The surface this binder covers on the Cas6 C-terminal domain-containing protein of Megamonas funiformis, a CRISPR-associated protein, has two parts. Helices supply a hydrophobic patch rimmed with charges, and beside it a glycine-rich loop leads into a strand, presenting aromatic rings and backbone groups. The binder is a helical miniprotein of 70 residues.

Target sequence: MPRKIIEFIYTLTPMIIKAENGYWKNCMSQEEFEQRFIINLTKKINNFKGDINDKDEINIEKFYSTIEFLNKTPVPMKYKNIKLLGDKVRLAVLDDEKSQEMAYLSLGVGLGEMNSRGAGFVNYRWL

Starting binder: DEYMREEQRKALEKYMKEEGPLTTVAIFGLAHELKQMLIKEGVIEPKSAIDNPEFKKIFVELVKELLKKQ

The two are predicted to dock like this:
């Protein structure tokens, strides 16, 4: 059966990109935020590939055309004695084969940081 | 736990029977689908679903086993 074509990936729980001053907009451009997002995703995918003895590392590239922020204000998530500030996002996934593969890989590891605490859990919508 | 292992093995073997060999893309996609199912059933809480250590340990073991067979 043919693989489903992913149209959107959207967060079910807030996505966290840690920033020194609490929230990324206070110290990063959106371009820098997206670079951090892609670097984080690449690292997690390659770690998981390593866990299953797949030694071919992949470099994730921007596989989406737009990132839409659905939150008007930073979304809090409690962790221990601190409050982390995150975002709810929707990615419009590109329909070429390479972008689709990277989108599927991202579903398996989640988005952003603190995934073990429930951050960055996603779902997708397909055509 | 044994339920989680059973469900993971069943999904992986079903994919291999019906769709074809376990590619990297398939493995990551199946991990997501299994986590979604286990959340719906109340076996895994959403807070830990993505990086649940018990899920991951079992899943990696099964994937390695099945990859040797194909």
């Amino acid at each position: 059966m043919p693989r489903k074509i992913i149209e959107f990936i959207y967060t079910l729980t807030p996505m966290i990109i840690k920033a020194e001053n609490g929230y990324w907009k206070n110290c990063m451009s959106q371009e820098e935020f997206e670079q951090r997002f892609i670097i984080n995703l690449t690292k997690k995918i390659n770690n998981f590939k390593g866990d299953i003895n797949d030694k071919d590392e992949i470099n994730i590239e921007k596989f989406y055309s737009t990132i839409e922020f659905l939150n008007k204000t930073p979304v809090p998530m409690k962790y221990k004695n601190i409050k982390l500030l995150g975002d709810k996002v929707r990615l419009a996934v590109l329909d070429d084969e390479k972008s689709q593969e990277m989108a599927y890989l991202s579903l398996g590891v989640g988005l952003g940081e603190m995934n073990s605490r429930g951050a960055g859990f996603v779902n997708y919508r397909w055509l | 736990d044994e339920y989680m292992r059973e469900e993971q093995r069943k999904a992986l073997e079903k994919y291999m029977k019906e769709e074809g060999p376990l590619t990297t893309v398939a493995i990551f996609g199946l991990a997501h689908e299994l986590k979604q199912m286990l959340i719906k059933e109340g076996v895994i809480e959403p807070k830990s679903a993505i990086d649940n250590p018990e899920f991951k340990k079992i899943f990696v073991e099964l994937v390695k086993e099945l990859l040797k067979k194909q």

Every structure here is predicted, and every change in binding is a model's estimate rather than a measurement. Each mutant is built on and compared with the reference, the best design so far.

What happens with H32W in the binder's second helix and I50V in the loop after it? The mutant scores far below the starting design. His32 had rested against the target's Leu107, Val122 and Tyr124 and hydrogen-bonded to the Leu107 backbone, while Ile50 met target Gly110, Asn115 and Phe121. Tryptophan may be too bulky here, but the model cannot place this mutant reliably, and neither replacement is kept.

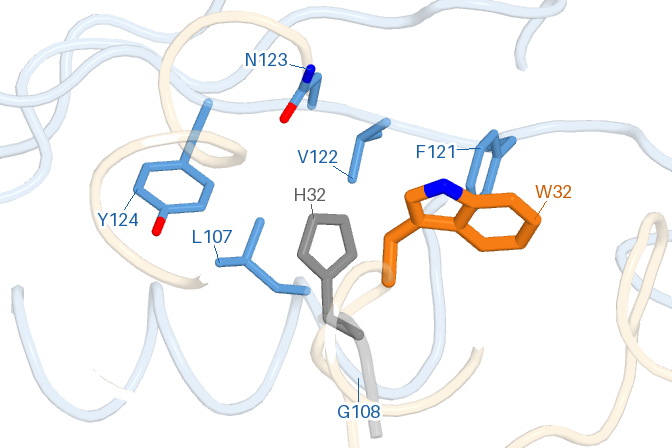
H32W laid onto the starting pose near target Leu107, Val122 and Tyr124, with the old side chain gray, the new one orange and target residues blue. Each close-up shows one of several predicted models, with close polar atoms joined by dashes; the text follows the consensus of the predictions, so the two can differ.

How about E33A in the second helix with K64R in the third? These are expected to hurt badly. Glu33 only grazed target Tyr124, whereas Lys64 lay against target Ile52 and hydrogen-bonded to the backbone of target Asp51. Arginine preserves the charge, and with no trustworthy complex to inspect, the drop goes unexplained.

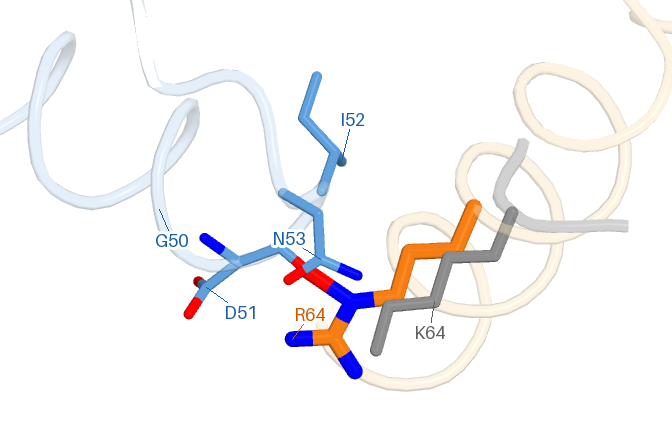
K64R beside the target's Asp51, Ile52 and Asn53.

What if I50V is paired with K64M? This mutant scores about level with the reference, which stays in place. The smaller valine keeps target Asn115 and Phe121 but loses Gly110, and methionine gives up the backbone hydrogen bond while touching target Ile52 and Asn53. That bond therefore seems dispensable, and tryptophan becomes the likelier culprit in the first mutant.

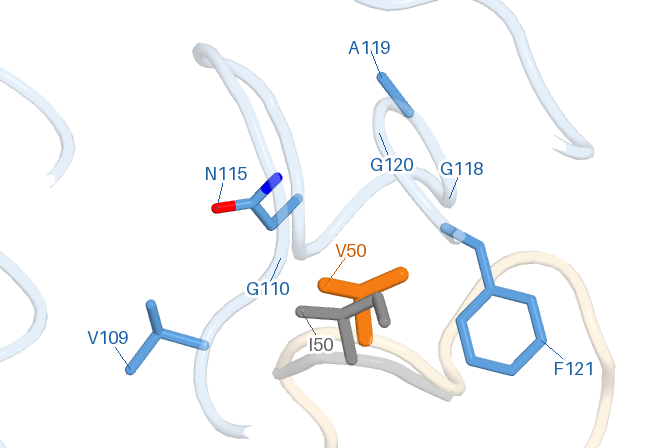
I50V among target Gly110, Asn115 and Phe121.

Do K56L and K64Q, both in the third helix, help or hurt? By the model, they make binding much less likely. Lys56 had leaned on target Phe48 and formed a salt bridge with target Asp51, which leucine cannot do. Removing two positive charges near that aspartate may be the cost, though the mutant's placement is too uncertain to tell.

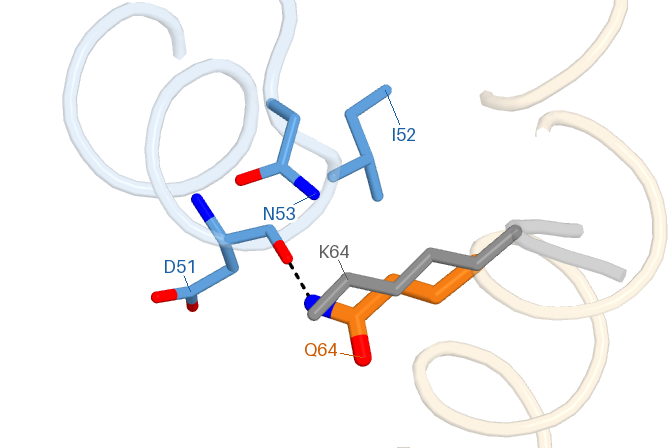
K64Q near target Asp51, Ile52 and Asn53.

Where does E19R, in the first helix, land when combined with K64F? It scores far below the reference. Arg19 touches target Met1 without glutamate's hydrogen bond to its backbone. Phe64 trades lysine's contacts for target Asn53, and the binder's Val60 loses target Ile52. Thinner coverage of that hydrophobic side chain may contribute.

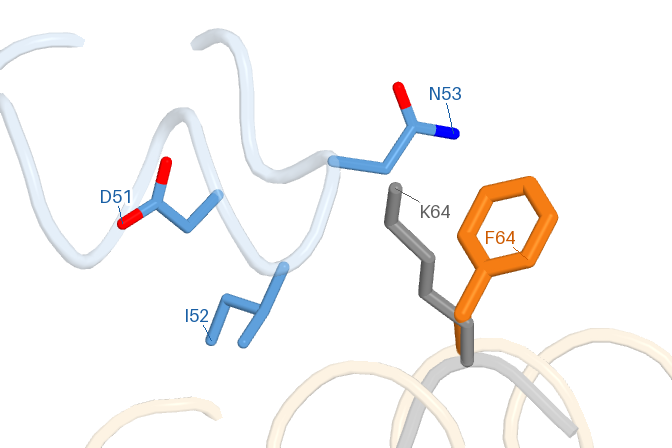
K64F with the target's Asp51, Ile52 and Asn53.

What comes of shortening two side chains through E19N and E33D? The mutant scores above the starting design and becomes the reference. Asn19 has no lasting target contact, so the bond to target Met1 is gone, and Asp33 just brushes target Tyr124, as glutamate did. The contacts do not explain the gain, and neither replacement can claim it alone.

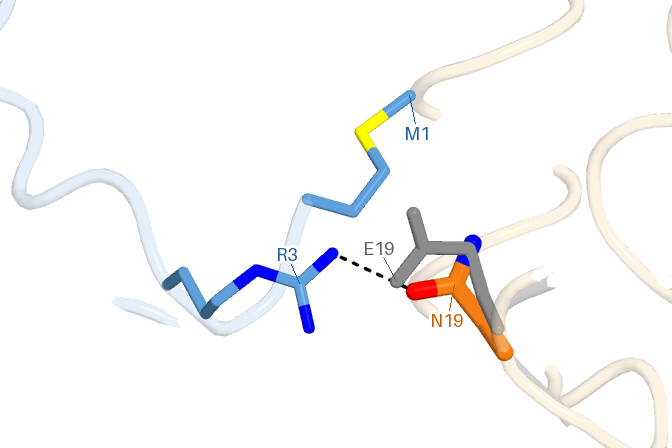
E19N near target Met1 and Arg3.

And if N19E restores the glutamate while V25N changes the second helix? The pair is expected to hurt. Glu19 hardly reaches target Met1, and Asn25 meets target Glu101 and Tyr104 just as valine did. A polar amide may suit the tyrosine ring less well than valine's methyl groups, but the reversal at position 19 could also matter.

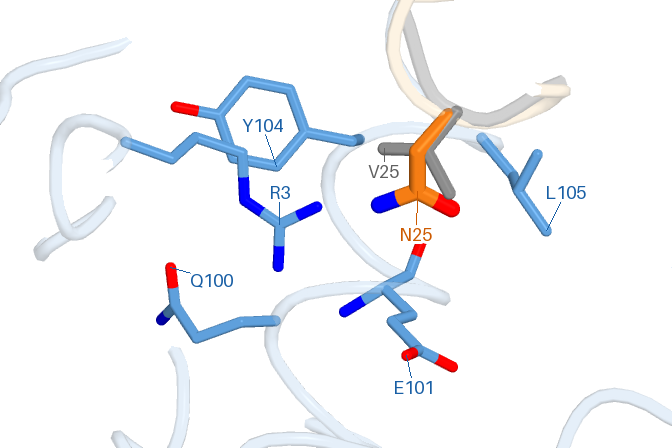
V25N beside target Arg3, Glu101 and Tyr104.

How does V25N fare alongside I50F? It scores below the reference. Asn25 again keeps valine's partners. Phe50 retains target Asn115 but leaves Phe121 for Gly108 and Val109, and the binder's Asp51 loses target Asn115. Both mutants carrying Asn25 fall short, which hints at a nonpolar preference there without isolating it.

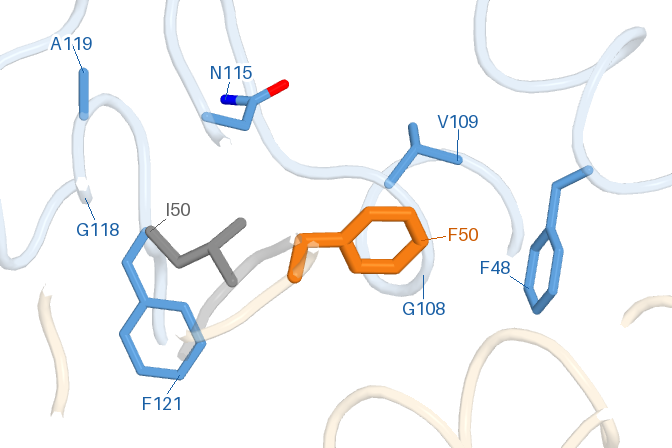
I50F among target Gly108, Val109, Asn115 and Phe121.

What should we expect from H32Y with I50K? By the model, this mutant is far less likely to bind. Tyr32 keeps histidine's packing and adds hydrogen bonds to target Asn123 and the Val122 backbone. Lys50, however, abandons target Asn115 and Phe121, and the backbone bond between binder Lys47 and target Gly118 disappears. A charge at this nonpolar spot plausibly unseats the binder's loop, outweighing the new bonds.

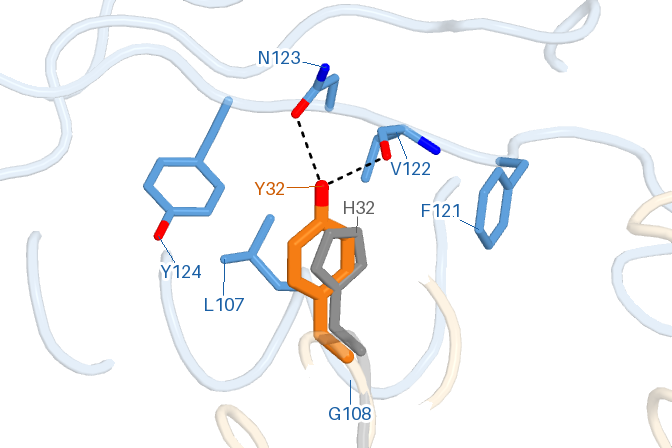
H32Y with target Leu107, Val122, Asn123 and Tyr124.

Which way do L30A and D33E, both in the second helix, move the design? They are expected to hurt a great deal. Glu33 actually gains a hydrogen bond to target Tyr124, and position 30 has no stable target contact as either residue. The interface offers no explanation, though Leu30 may support the binder's own fold.

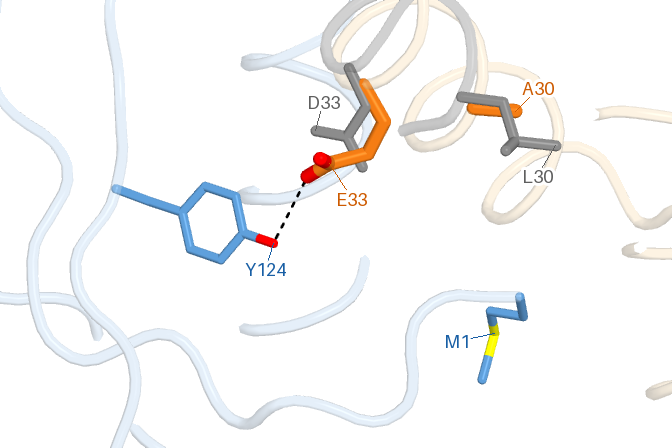
D33E and L30A, shown with target Met1 and Tyr124.

What about I27E in the second helix and K47I in the loop? The mutant scores far below the reference, and no dependable complex emerges. Ile27 had nestled against target Ile52, a poor partner for a charged glutamate. Lys47 bonded to target Gly118 through its backbone, which isoleucine could in principle also do, so suspicion leans toward I27E.

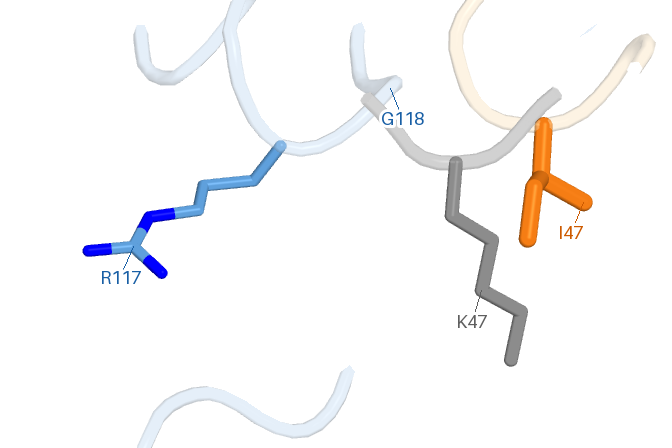
K47I beside target Arg117 and Gly118.

How does the model take F28W, in the second helix, together with I50H? It finds binding much less likely. Phe28 had fitted among target Ile45, Phe48, Lys49, Leu105, Gly108 and Val109, a pocket that tryptophan may overfill. Histidine also brings polarity where Ile50 met target Phe121. Both readings are tentative, since the mutant has no convincing docked position.

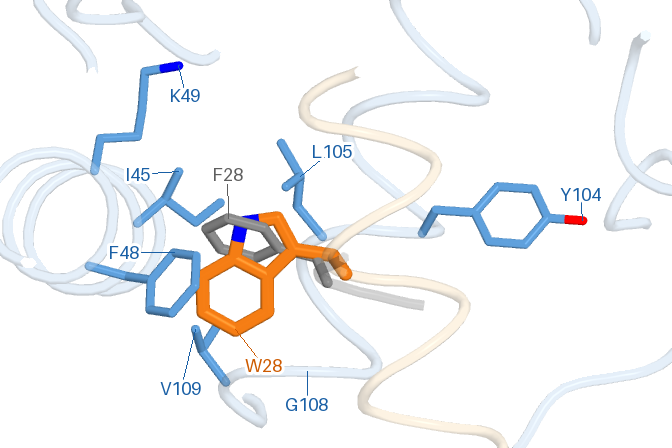
F28W amid target Ile45, Phe48, Leu105 and Val109.

What follows from G29M in the second helix and P46L in the loop? They are expected to help, and both are carried into the new reference. Gly29 scarcely reached target Tyr104, but methionine lies against it. Pro46 had no regular partner, whereas leucine meets target Thr13 and Phe121. Both plausibly bury more nonpolar surface, although their shares cannot be separated.

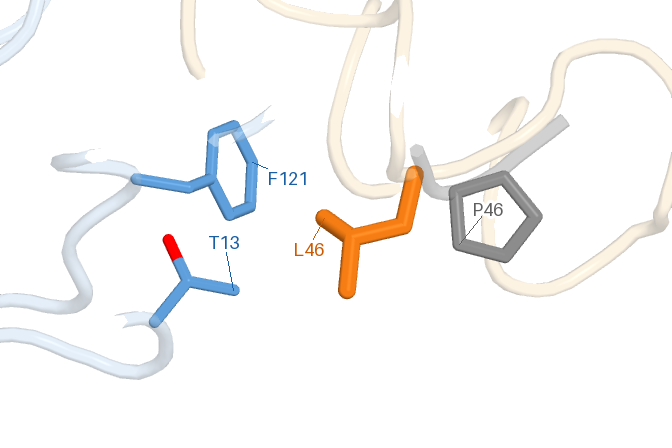
P46L next to target Thr13 and Phe121.

Does anything change with M29I and K47E? The mutant scores below the new reference. Ile29 keeps target Tyr104 and adds Leu107, and Glu47 preserves the backbone bond to target Gly118. Elsewhere packing is lost, including binder Val25 on target Arg3 and binder Asp33 on target Tyr124. Branched isoleucine may nudge the helix, or the charge reversal may be unfavorable.

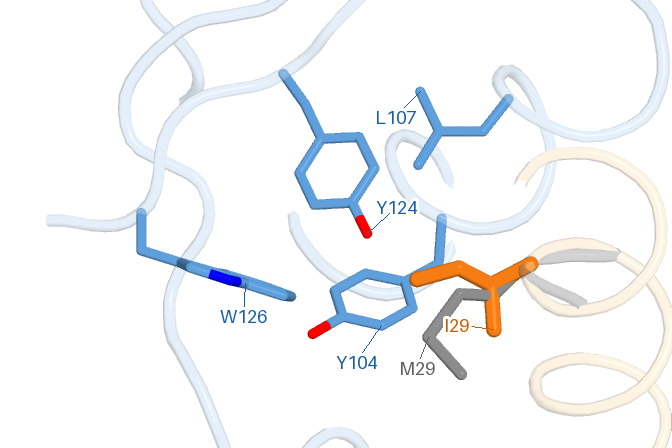
M29I near target Tyr104, Leu107 and Tyr124.

Suppose the replacements are F28T and L46R: what then? Binding becomes far less likely, by the model. Thr28 hydrogen-bonds to the backbone of target Tyr104 but retains only Phe48 and Leu105 from the target's pocket. Arg46 still reaches target Thr13 and Phe121, so an underfilled pocket is the more probable cause.

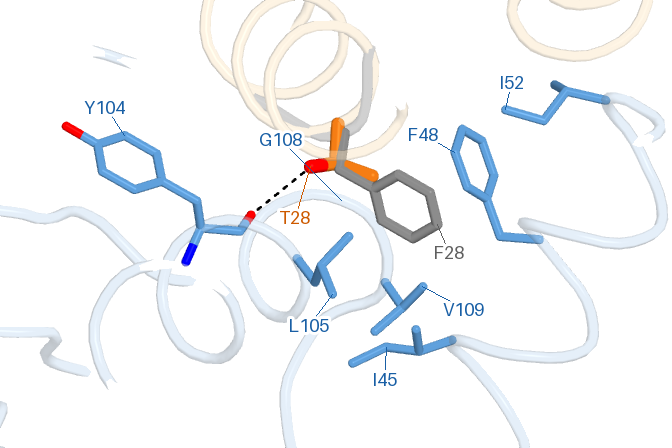
F28T among target Phe48, Tyr104 and Leu105.

What do two tyrosines do, D33Y in the second helix and D51Y in the loop? They are expected to hurt severely. Asp33 by now packs against and hydrogen-bonds to target Tyr124, and Tyr33 does neither. The binder's His32 also loses its bond to the target's Val122 backbone. Tyr51 keeps target Ser116 and adds Asn115, apparently too little to offset the losses along the strand.

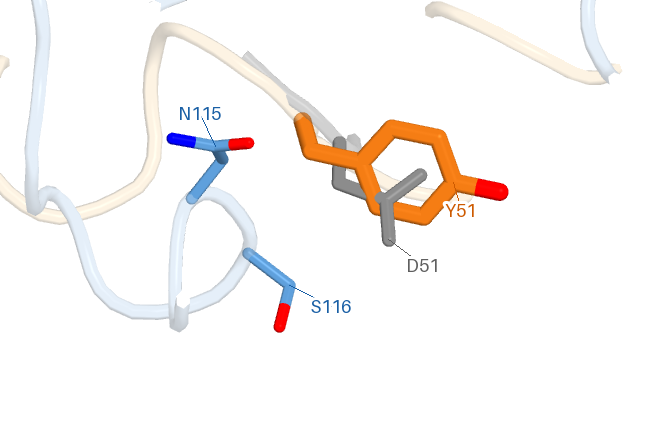
D51Y beside target Asn115 and Ser116.

The best design overall carries E19N, G29M, E33D and P46L. It scores above the start, and its interface is predicted with confidence.

Final binder: DEYMREEQRKALEKYMKENGPLTTVAIFMLAHDLKQMLIKEGVIELKSAIDNPEFKKIFVELVKELLKKQ

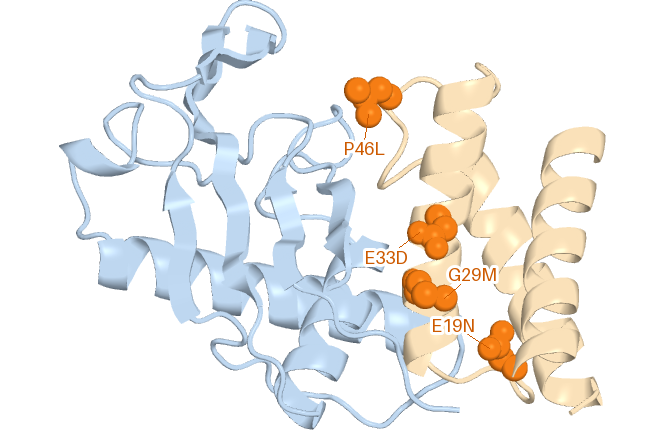
The whole final complex, with the target pale blue, the binder pale orange and side chains that differ from the start as orange spheres.

Because replacements came in pairs, the lessons for single positions are inferences. On the target's helical patch, the predictions favor a binder with Phe28 filling the pocket and nonpolar Val25, Ile27 and Met29 around it. The binder's Phe59 and Val63 cover target Phe48 and Ile52, and its Lys56 pairs with target Asp51. Along the target's loop, they favor aliphatic side chains at binder positions 46 and 50 against target Phe121, with a backbone bond from position 47 to target Gly118. Along the strand, they favor the binder's His32, Asp33 and Gln36, modestly sized groups that hydrogen-bond.

The predictions disfavor a much larger or smaller residue at binder position 28, charge at 27 or 50, tryptophan at 32, tyrosine at 33 and, possibly, trimming Leu30. Above all, they favor preserving nonpolar packing, since added hydrogen bonds do not rescue the mutants that give it up.